# Designing a minibinder for acyl carrier protein

The target is an acyl carrier protein from Bacillales. Its binding site combines a nonpolar patch on a helix with neighbouring acidic loops and a short stretch of another helix.

Target sequence: MDIQEFLKIFAEDIVMLEPEDVTPDTILDELEDWDSLAIISLNVALDEHFGFTLNQEEIKNLESVSDILTIINKKSNI

Starting binder, 77 residues: PSRRELFLATLKIAQGVRRVQQEQIRPFRKELKKVEEELGPDSEEAKEIRRKIRRVREVFKEPLDVLVDILQELLNN

The predicted pose of the binder on its target:
């Protein structure tokens, strides 16, 4: 799965936005729908597509969509 | 059905409810952006739109909280 496919999933299935409204620079805390449901949805998507999930500490440290992409790249390319 | 099947089905329902909520909020969010640019973020017009958004979120709060509780229960076995 490439970055553009993940951004589409993140926008549509996790935070319920159009793909055009989400970029790597998007700040998670500025999204009103970045909440417990979004986090559950994110971990389901990560597990389904990449075979890993994030714990509470890792979620707490996320600031932007790019932070999620960095973790995906780090864990998927190893 | 397995717990995983119940979890995924419940998640799809919660995401659907969230999507309906967002469809109700989206036009207000677009209007709010324009009003903030034209009249300022502290204008009475901006405050009224934020109140409308808050009311939509209040309508969906309890259903979404229940669905999240069910999802969290299914995750814990």
């Amino acid at each position: 799965m490439d970055i553009q496919e993940f951004l589409k999933i993140f926008a549509e299935d996790i935070v319920m936005l159009e793909p055009e409204d989400v970029t790597p620079d998007t700040i998670l805390d500025e999204l009103e729908d970045w909440d417990s449901l979004a986090i559950i949805s994110l971990n389901v998507a990560l597990d389904e597509h990449f075979g890993f999930t994030l714990n509470q500490e890792e979620i707490k440290n996320l600031e932007s969509v790019s932070d999620i992409l960095t973790i995906i790249n780090k864990k998927s390319n190893i | 059905p397995s717990r995983r099947e119940l979890f995924l089905a419940t998640l799809k329902i919660a995401q659907g409810v969230r999507r309906v909520q967002q469809e109700q909020i989206r036009p207000f969010r677009k209007e709010l952006k324009k009003v903030e640019e034209e009249l300022g973020p502290d204008s009475e017009e901006a405050k009224e739109i934020r109140r409308k958004i808050r009311r939509v979120r209040e309508v969906f709060k309890e259903p979404l909280d229940v669905l999240v509780d069910i999802l969290q229960e299914l995750l814990n076995n």

All structures and binding outcomes here come from computation, and none has been measured. Each variant is made from the working design, the best so far, and compared with it. Residues belong to the binder unless marked as the target's.

## The central helix face

Is L8Q/A14K harmful or helpful? Very harmful, the prediction suggests. Leu8 only grazes target Val44, while Ala14 sits against target Leu37. The variant has no reliable bound arrangement. A long, charged lysine plausibly fits badly where alanine meets a nonpolar surface, though neither swap is tested alone.

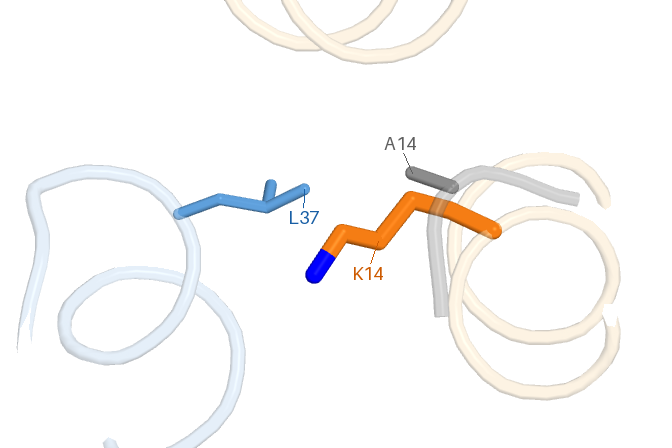
A14K beside target Leu37, with the old side chain gray, the new one orange and the target blue. The close-ups each come from a single predicted structure, whose polar contacts are dashed; a bond that most other predictions lack is treated as absent in the text.

Would R18E/R57K/V68M/L71Q make binding worse or better? Far worse, as modelled. Arg18 forms salt bridges with target Asp33 and Asp35, and Arg57 with target Glu32 and Asp33. Val68 and Leu71 cover target Leu37 and Ile40, respectively. The variant cannot be placed with confidence; reversing the charge at 18, between two acids, is one likely cause.

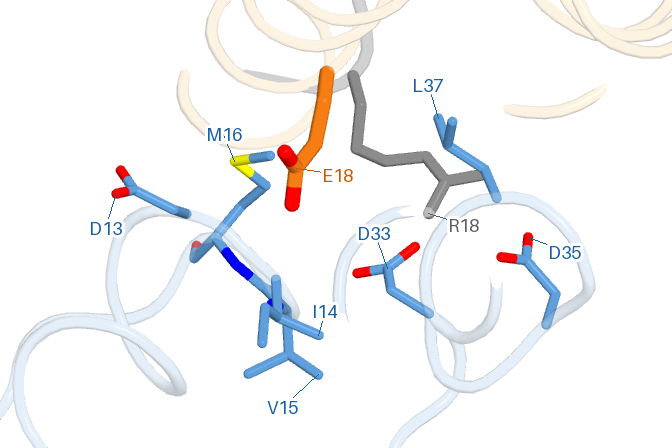
R18E overlaid on the earlier pose, near target Met16, Asp33, Asp35 and Leu37.

Is the interaction likely to be reinforced by F7R/L11G/Q15L/Q21M? No, likely badly undermined. Phe7 rests on target Ile40 and Val44, and Leu11 on that same valine. Gln15 hydrogen-bonds to target Ser41 and the target Asp13 backbone, while Gln21 skims target Asp33. No convincing complex forms, perhaps because the swaps remove nonpolar cover and hydrogen bonding together.

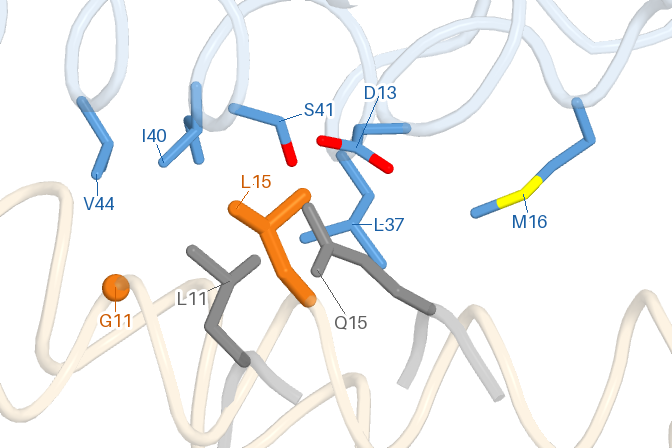
Q15L/L11G among target Asp13, Met16, Ser41 and Val44.

What would you expect from R57K/L64F? Expect weaker binding. Lys57 keeps the salt bridge to target Glu32 but loses arginine's packing there and its bridge to target Asp33. Phe64 lies against target Leu37, which leucine hardly reaches. Either swap could be responsible, so added contact is no guarantee of improvement.

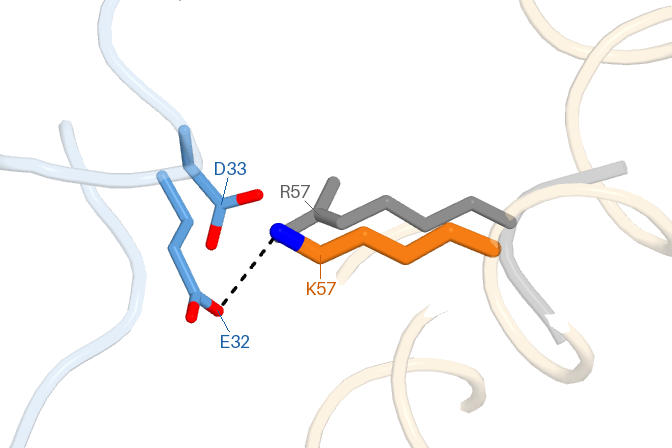
R57K beside target Glu32 and Asp33.

How does Q15I/R18Y rate as a modification? Very harmful, most likely. Isoleucine cannot make the side-chain hydrogen bonds of Gln15, and tyrosine lacks the charge that pairs Arg18 with target Asp33 and Asp35. Those losses may explain why no dependable binding mode emerges.

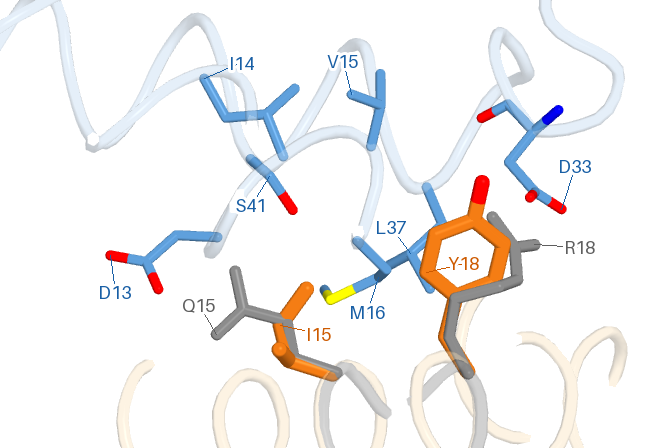
Q15I/R18Y overlaid on the earlier pose, near target Asp13, Met16, Asp33 and Ser41.

## Around target Ile40 and the acidic loop

Any binding benefit from Q21Y/Q72F? No predicted benefit and no harm, so neither swap is kept. Both glutamines make only marginal contact. Tyr21 packs against and hydrogen-bonds to target Glu32, and Phe72 meets target Ser36 and Ile40. These gains may be offset as Arg57 loses its bridge to target Asp33 and Val68 leaves target Leu37.

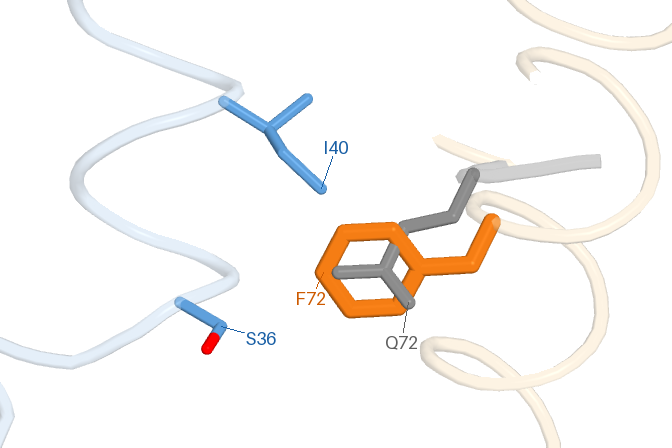
Q72F beside target Ser36 and Ile40.

Is I53V/L71P harmful or helpful? Harmful, by prediction. Position 53 has no lasting target contact with either side chain. Pro71 gives up leucine's contact with target Ile40, although Leu11 now reaches that residue. Proline also lacks the backbone hydrogen-bond donor that a helix relies on, so it may distort the binder's second helix.

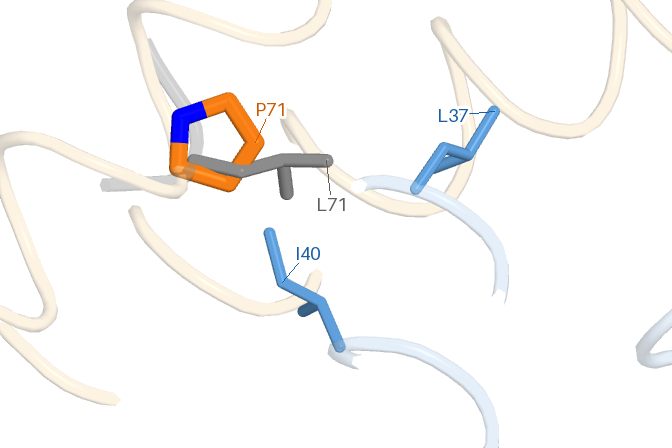
L71P near target Leu37 and Ile40.

Would F7L/L8V/R26K/R57E make binding worse or better? Neither, as computed, and the working design stays. The smaller residues at 7 and 8 largely withdraw from the nonpolar patch, Glu57 faces target Glu32 with a like charge, and Arg18 stops packing against target Asp33. In possible compensation, Lys26 forms a salt bridge with target Glu18, Leu11 meets target Ser41, and Leu75 meets target Ile40. The Arg57 bridges appear dispensable in this combination.

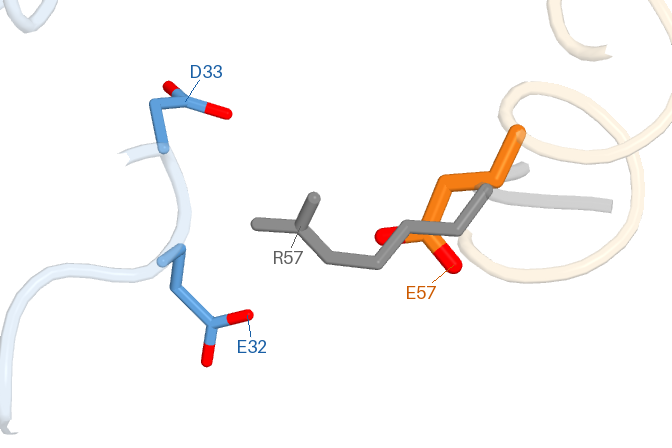
R57E beside target Glu32 and Asp33.

Is F7Y/R57N likely to reinforce the interaction? No, it is expected to undermine it. Tyr7 holds target Ile40 but loses target Val44, and Asn57 replaces two salt bridges with no consistent contact. The previous variant tolerates similar losses, so the difference may be that nothing compensates here.

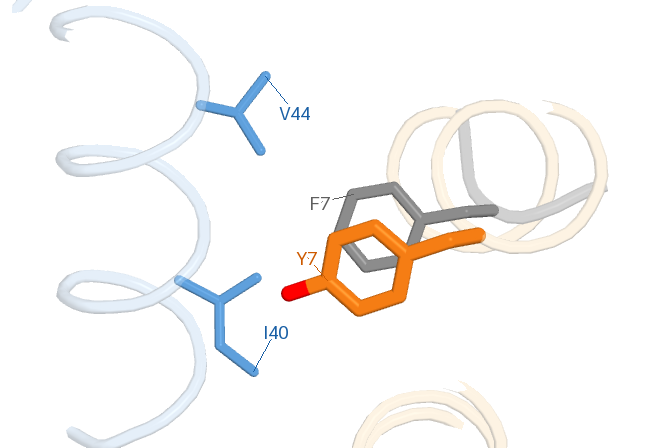
F7Y beside target Ile40 and Val44.

## Around target Met16 and Leu37

What would you expect if R18N/R26H were applied? Expect weaker binding. Asn18 still touches target Met16 and Leu37 but, short and neutral, loses both salt bridges. His26 drops a faint contact with target Glu18, and Arg19 comes off target Met16. The lost charge pairing at 18 seems the likeliest cause.

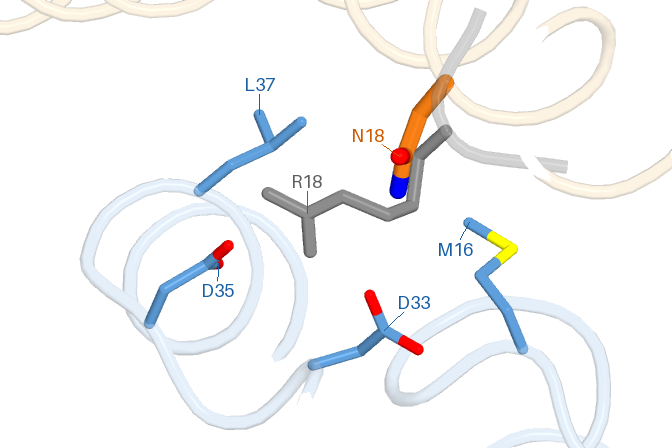
R18N among target Met16, Asp33, Asp35 and Leu37.

How would you rate A14M/Q72W? Severely harmful, according to the prediction. Ala14 nestles against target Leu37 and Gln72 brushes target Ile40; with both enlarged, the binder's placement becomes uncertain. Lysine and methionine at 14 both accompany large setbacks, suggesting limited room, though tryptophan may contribute here.

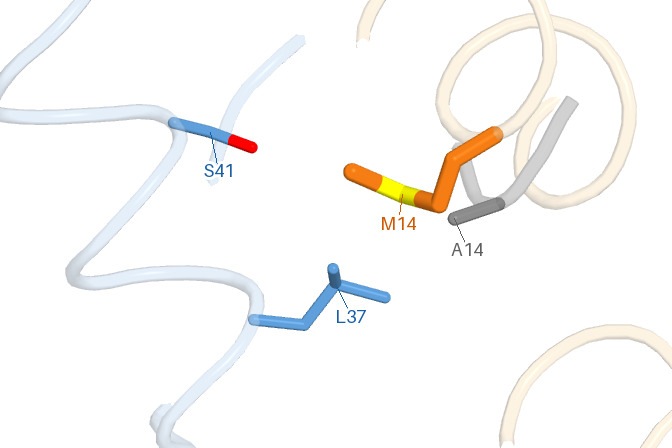
A14M beside target Leu37 and Ser41.

Any binding benefit from Q15I/R18I? None: it is a major predicted liability. No trustworthy complex remains to inspect. Although target Met16 and Leu37 are nonpolar, two isoleucines would presumably leave target Ser41, Asp33 and Asp35 without the polar partners that Gln15 and Arg18 provide.

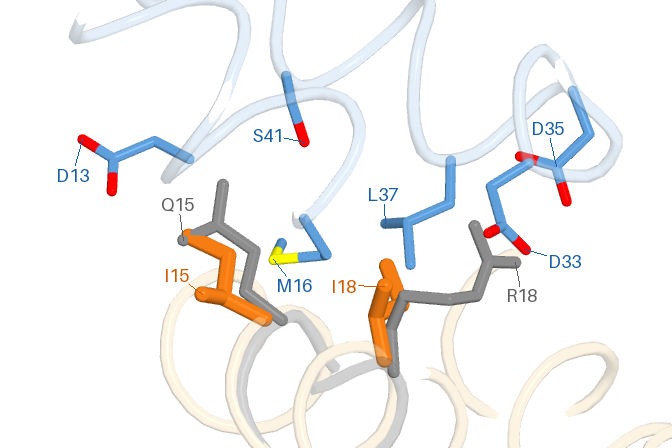
Q15I/R18I overlaid on the earlier pose, near target Met16, Asp33, Asp35 and Ser41.

Is Q22D/V59E harmful or helpful? Helpful, as modelled, and both swaps enter the working design. Asp22 stays against target Met16 but trades glutamine's hydrogen bond to target Asp33 for a nearby like charge. Gln15 loses its packing against target Met16, and position 59 has no stable contact before or after. These contacts do not explain the gain.

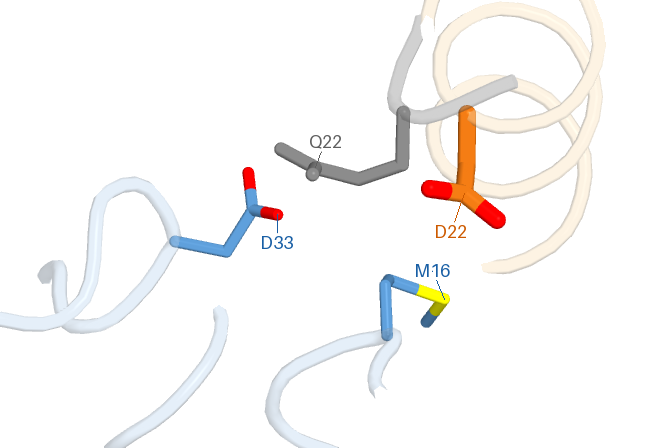
Q22D beside target Met16 and Asp33.

Would E23K/L64H make binding worse or better? Better, by prediction, and both swaps are carried forward. His64 settles against target Leu37, which Leu64 only skims. Position 23 makes no regular contact either way, but replacing an acid with lysine may suit this negatively charged target. The two effects cannot be separated.

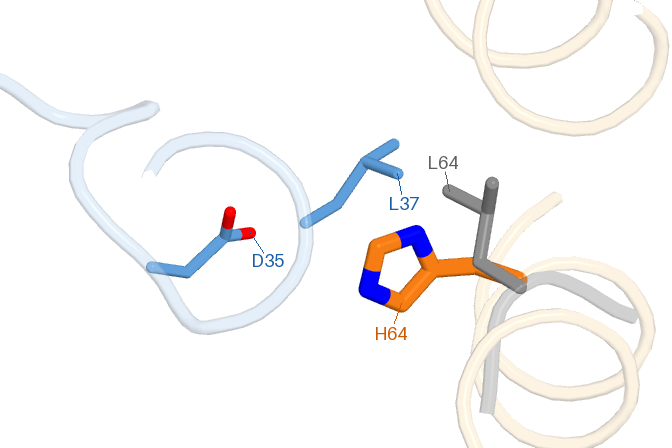
L64H beside target Asp35 and Leu37.

Is the interaction likely to be reinforced by Q15Y/R18W? No, likely greatly weakened. In the working design, Gln15 hydrogen-bonds to target Ser41 and Arg18 bridges target Asp33 and Asp35. The variant finds no well-defined position, plausibly because bulky rings crowd the site while removing its positive partner.

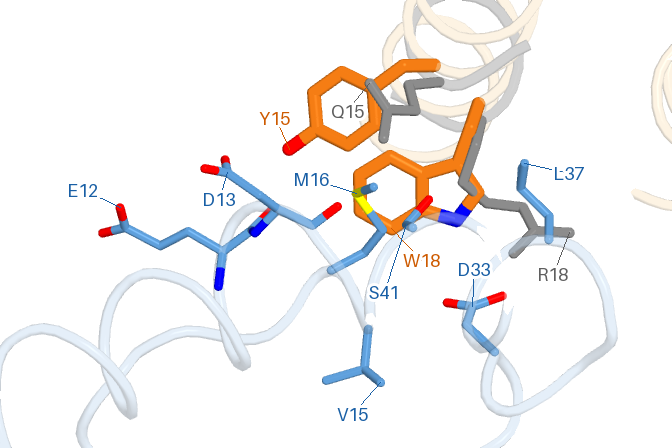
Q15Y/R18W overlaid on the earlier pose, near target Asp13, Met16, Asp33 and Ser41.

## The flanks of the interface

What would you expect from F7D/R19K? Expect much weaker binding. Phe7 covers target Ile40 and Val44, while Arg19 pairs with target Asp13 and leans on target Met16. The variant's bound geometry is unresolved. Since lysine preserves the charge at 19, aspartate facing a nonpolar patch is the stronger suspect.

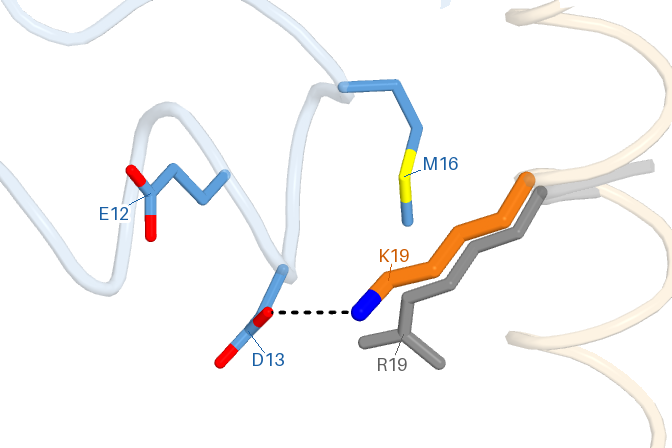
R19K near target Glu12, Asp13 and Met16.

How does L8F/D22E/E37A/E38L rate? Beneficial, most likely, and it becomes the working design. Phe8 packs against target Val44, which leucine scarcely reaches. Glu22 leaves target Met16 and sits near the like charge of target Asp33, while Gln15 regains that methionine and Arg26 rests on target Glu18. Binder positions 37 and 38 remain without sustained contact. Fuller packing may explain the gain, but no swap is isolated.

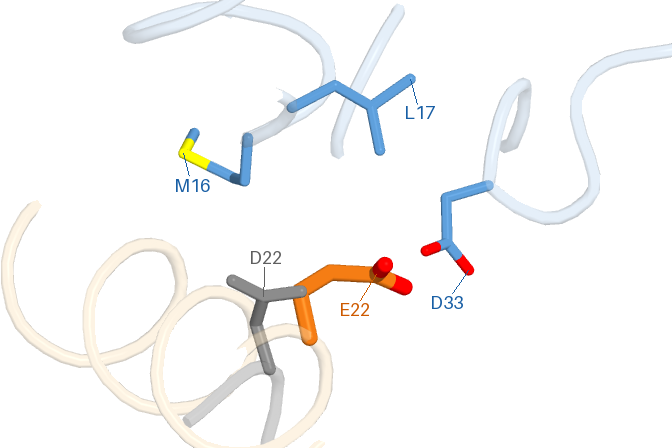
D22E near target Met16, Leu17 and Asp33.

Any binding benefit from K34R/H64L? None: it is a computed liability. Restoring leucine at 64 leaves only a glancing contact with target Leu37. Val68 picks up that residue, but Leu75 loses target Ile40. Position 34 makes no persistent contact in either form, which points toward histidine at 64 being useful without proving it.

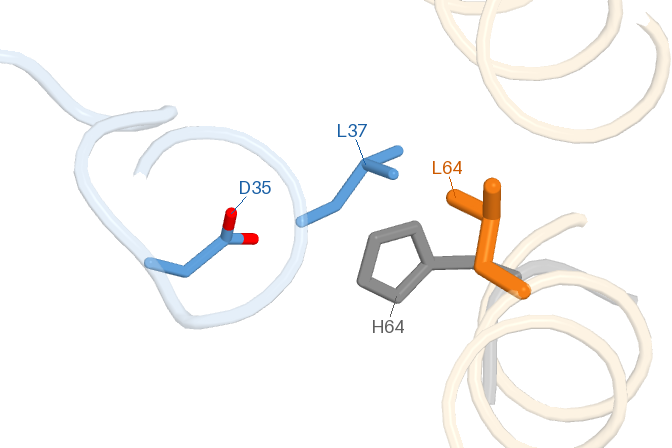
H64L beside target Asp35 and Leu37.

## The whole interface

The best design carries L8F/Q22E/E23K/E37A/E38L/V59E/L64H. It is predicted to be far better than the starting binder, with a confidently modelled interface.

Final sequence: PSRRELFFATLKIAQGVRRVQEKQIRPFRKELKKVEALLGPDSEEAKEIRRKIRRVREEFKEPHDVLVDILQELLNN

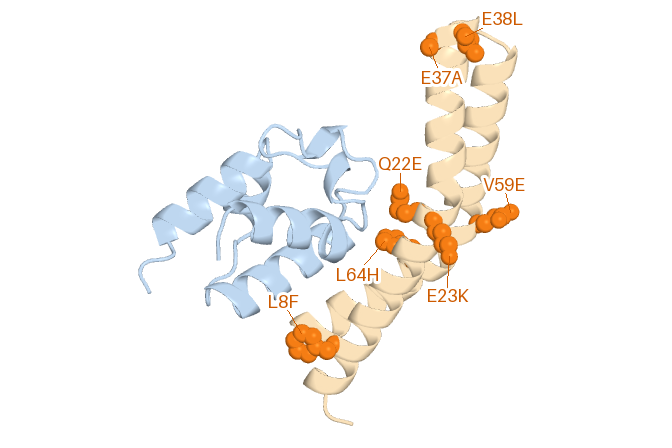
The final complex, with the target pale blue, the binder pale orange and side chains that differ from the start as orange spheres.

The predictions favor nonpolar cover for target Ile40 and Val44, supplied by Phe7, Phe8, Leu11, Leu71 and Leu75. Beside target Leu37, they favor a small Ala14 and probably His64. Packing alone may not be enough at 64, since the variant with phenylalanine there fares worse.

At the polar centre, they favor Gln15 for hydrogen bonding to target Ser41 and a long, positive Arg18 for target Asp33 and Asp35. Every variant that replaces either falls behind, though always with other swaps present. Arg19 and Arg57 pair with further target acids, with position 57 apparently negotiable when other contacts compensate.

The predictions argue against charge at 7, bulk at 14, nonpolar or aromatic replacements at 15 and 18, loss of the positive charge at 18, and proline at 71.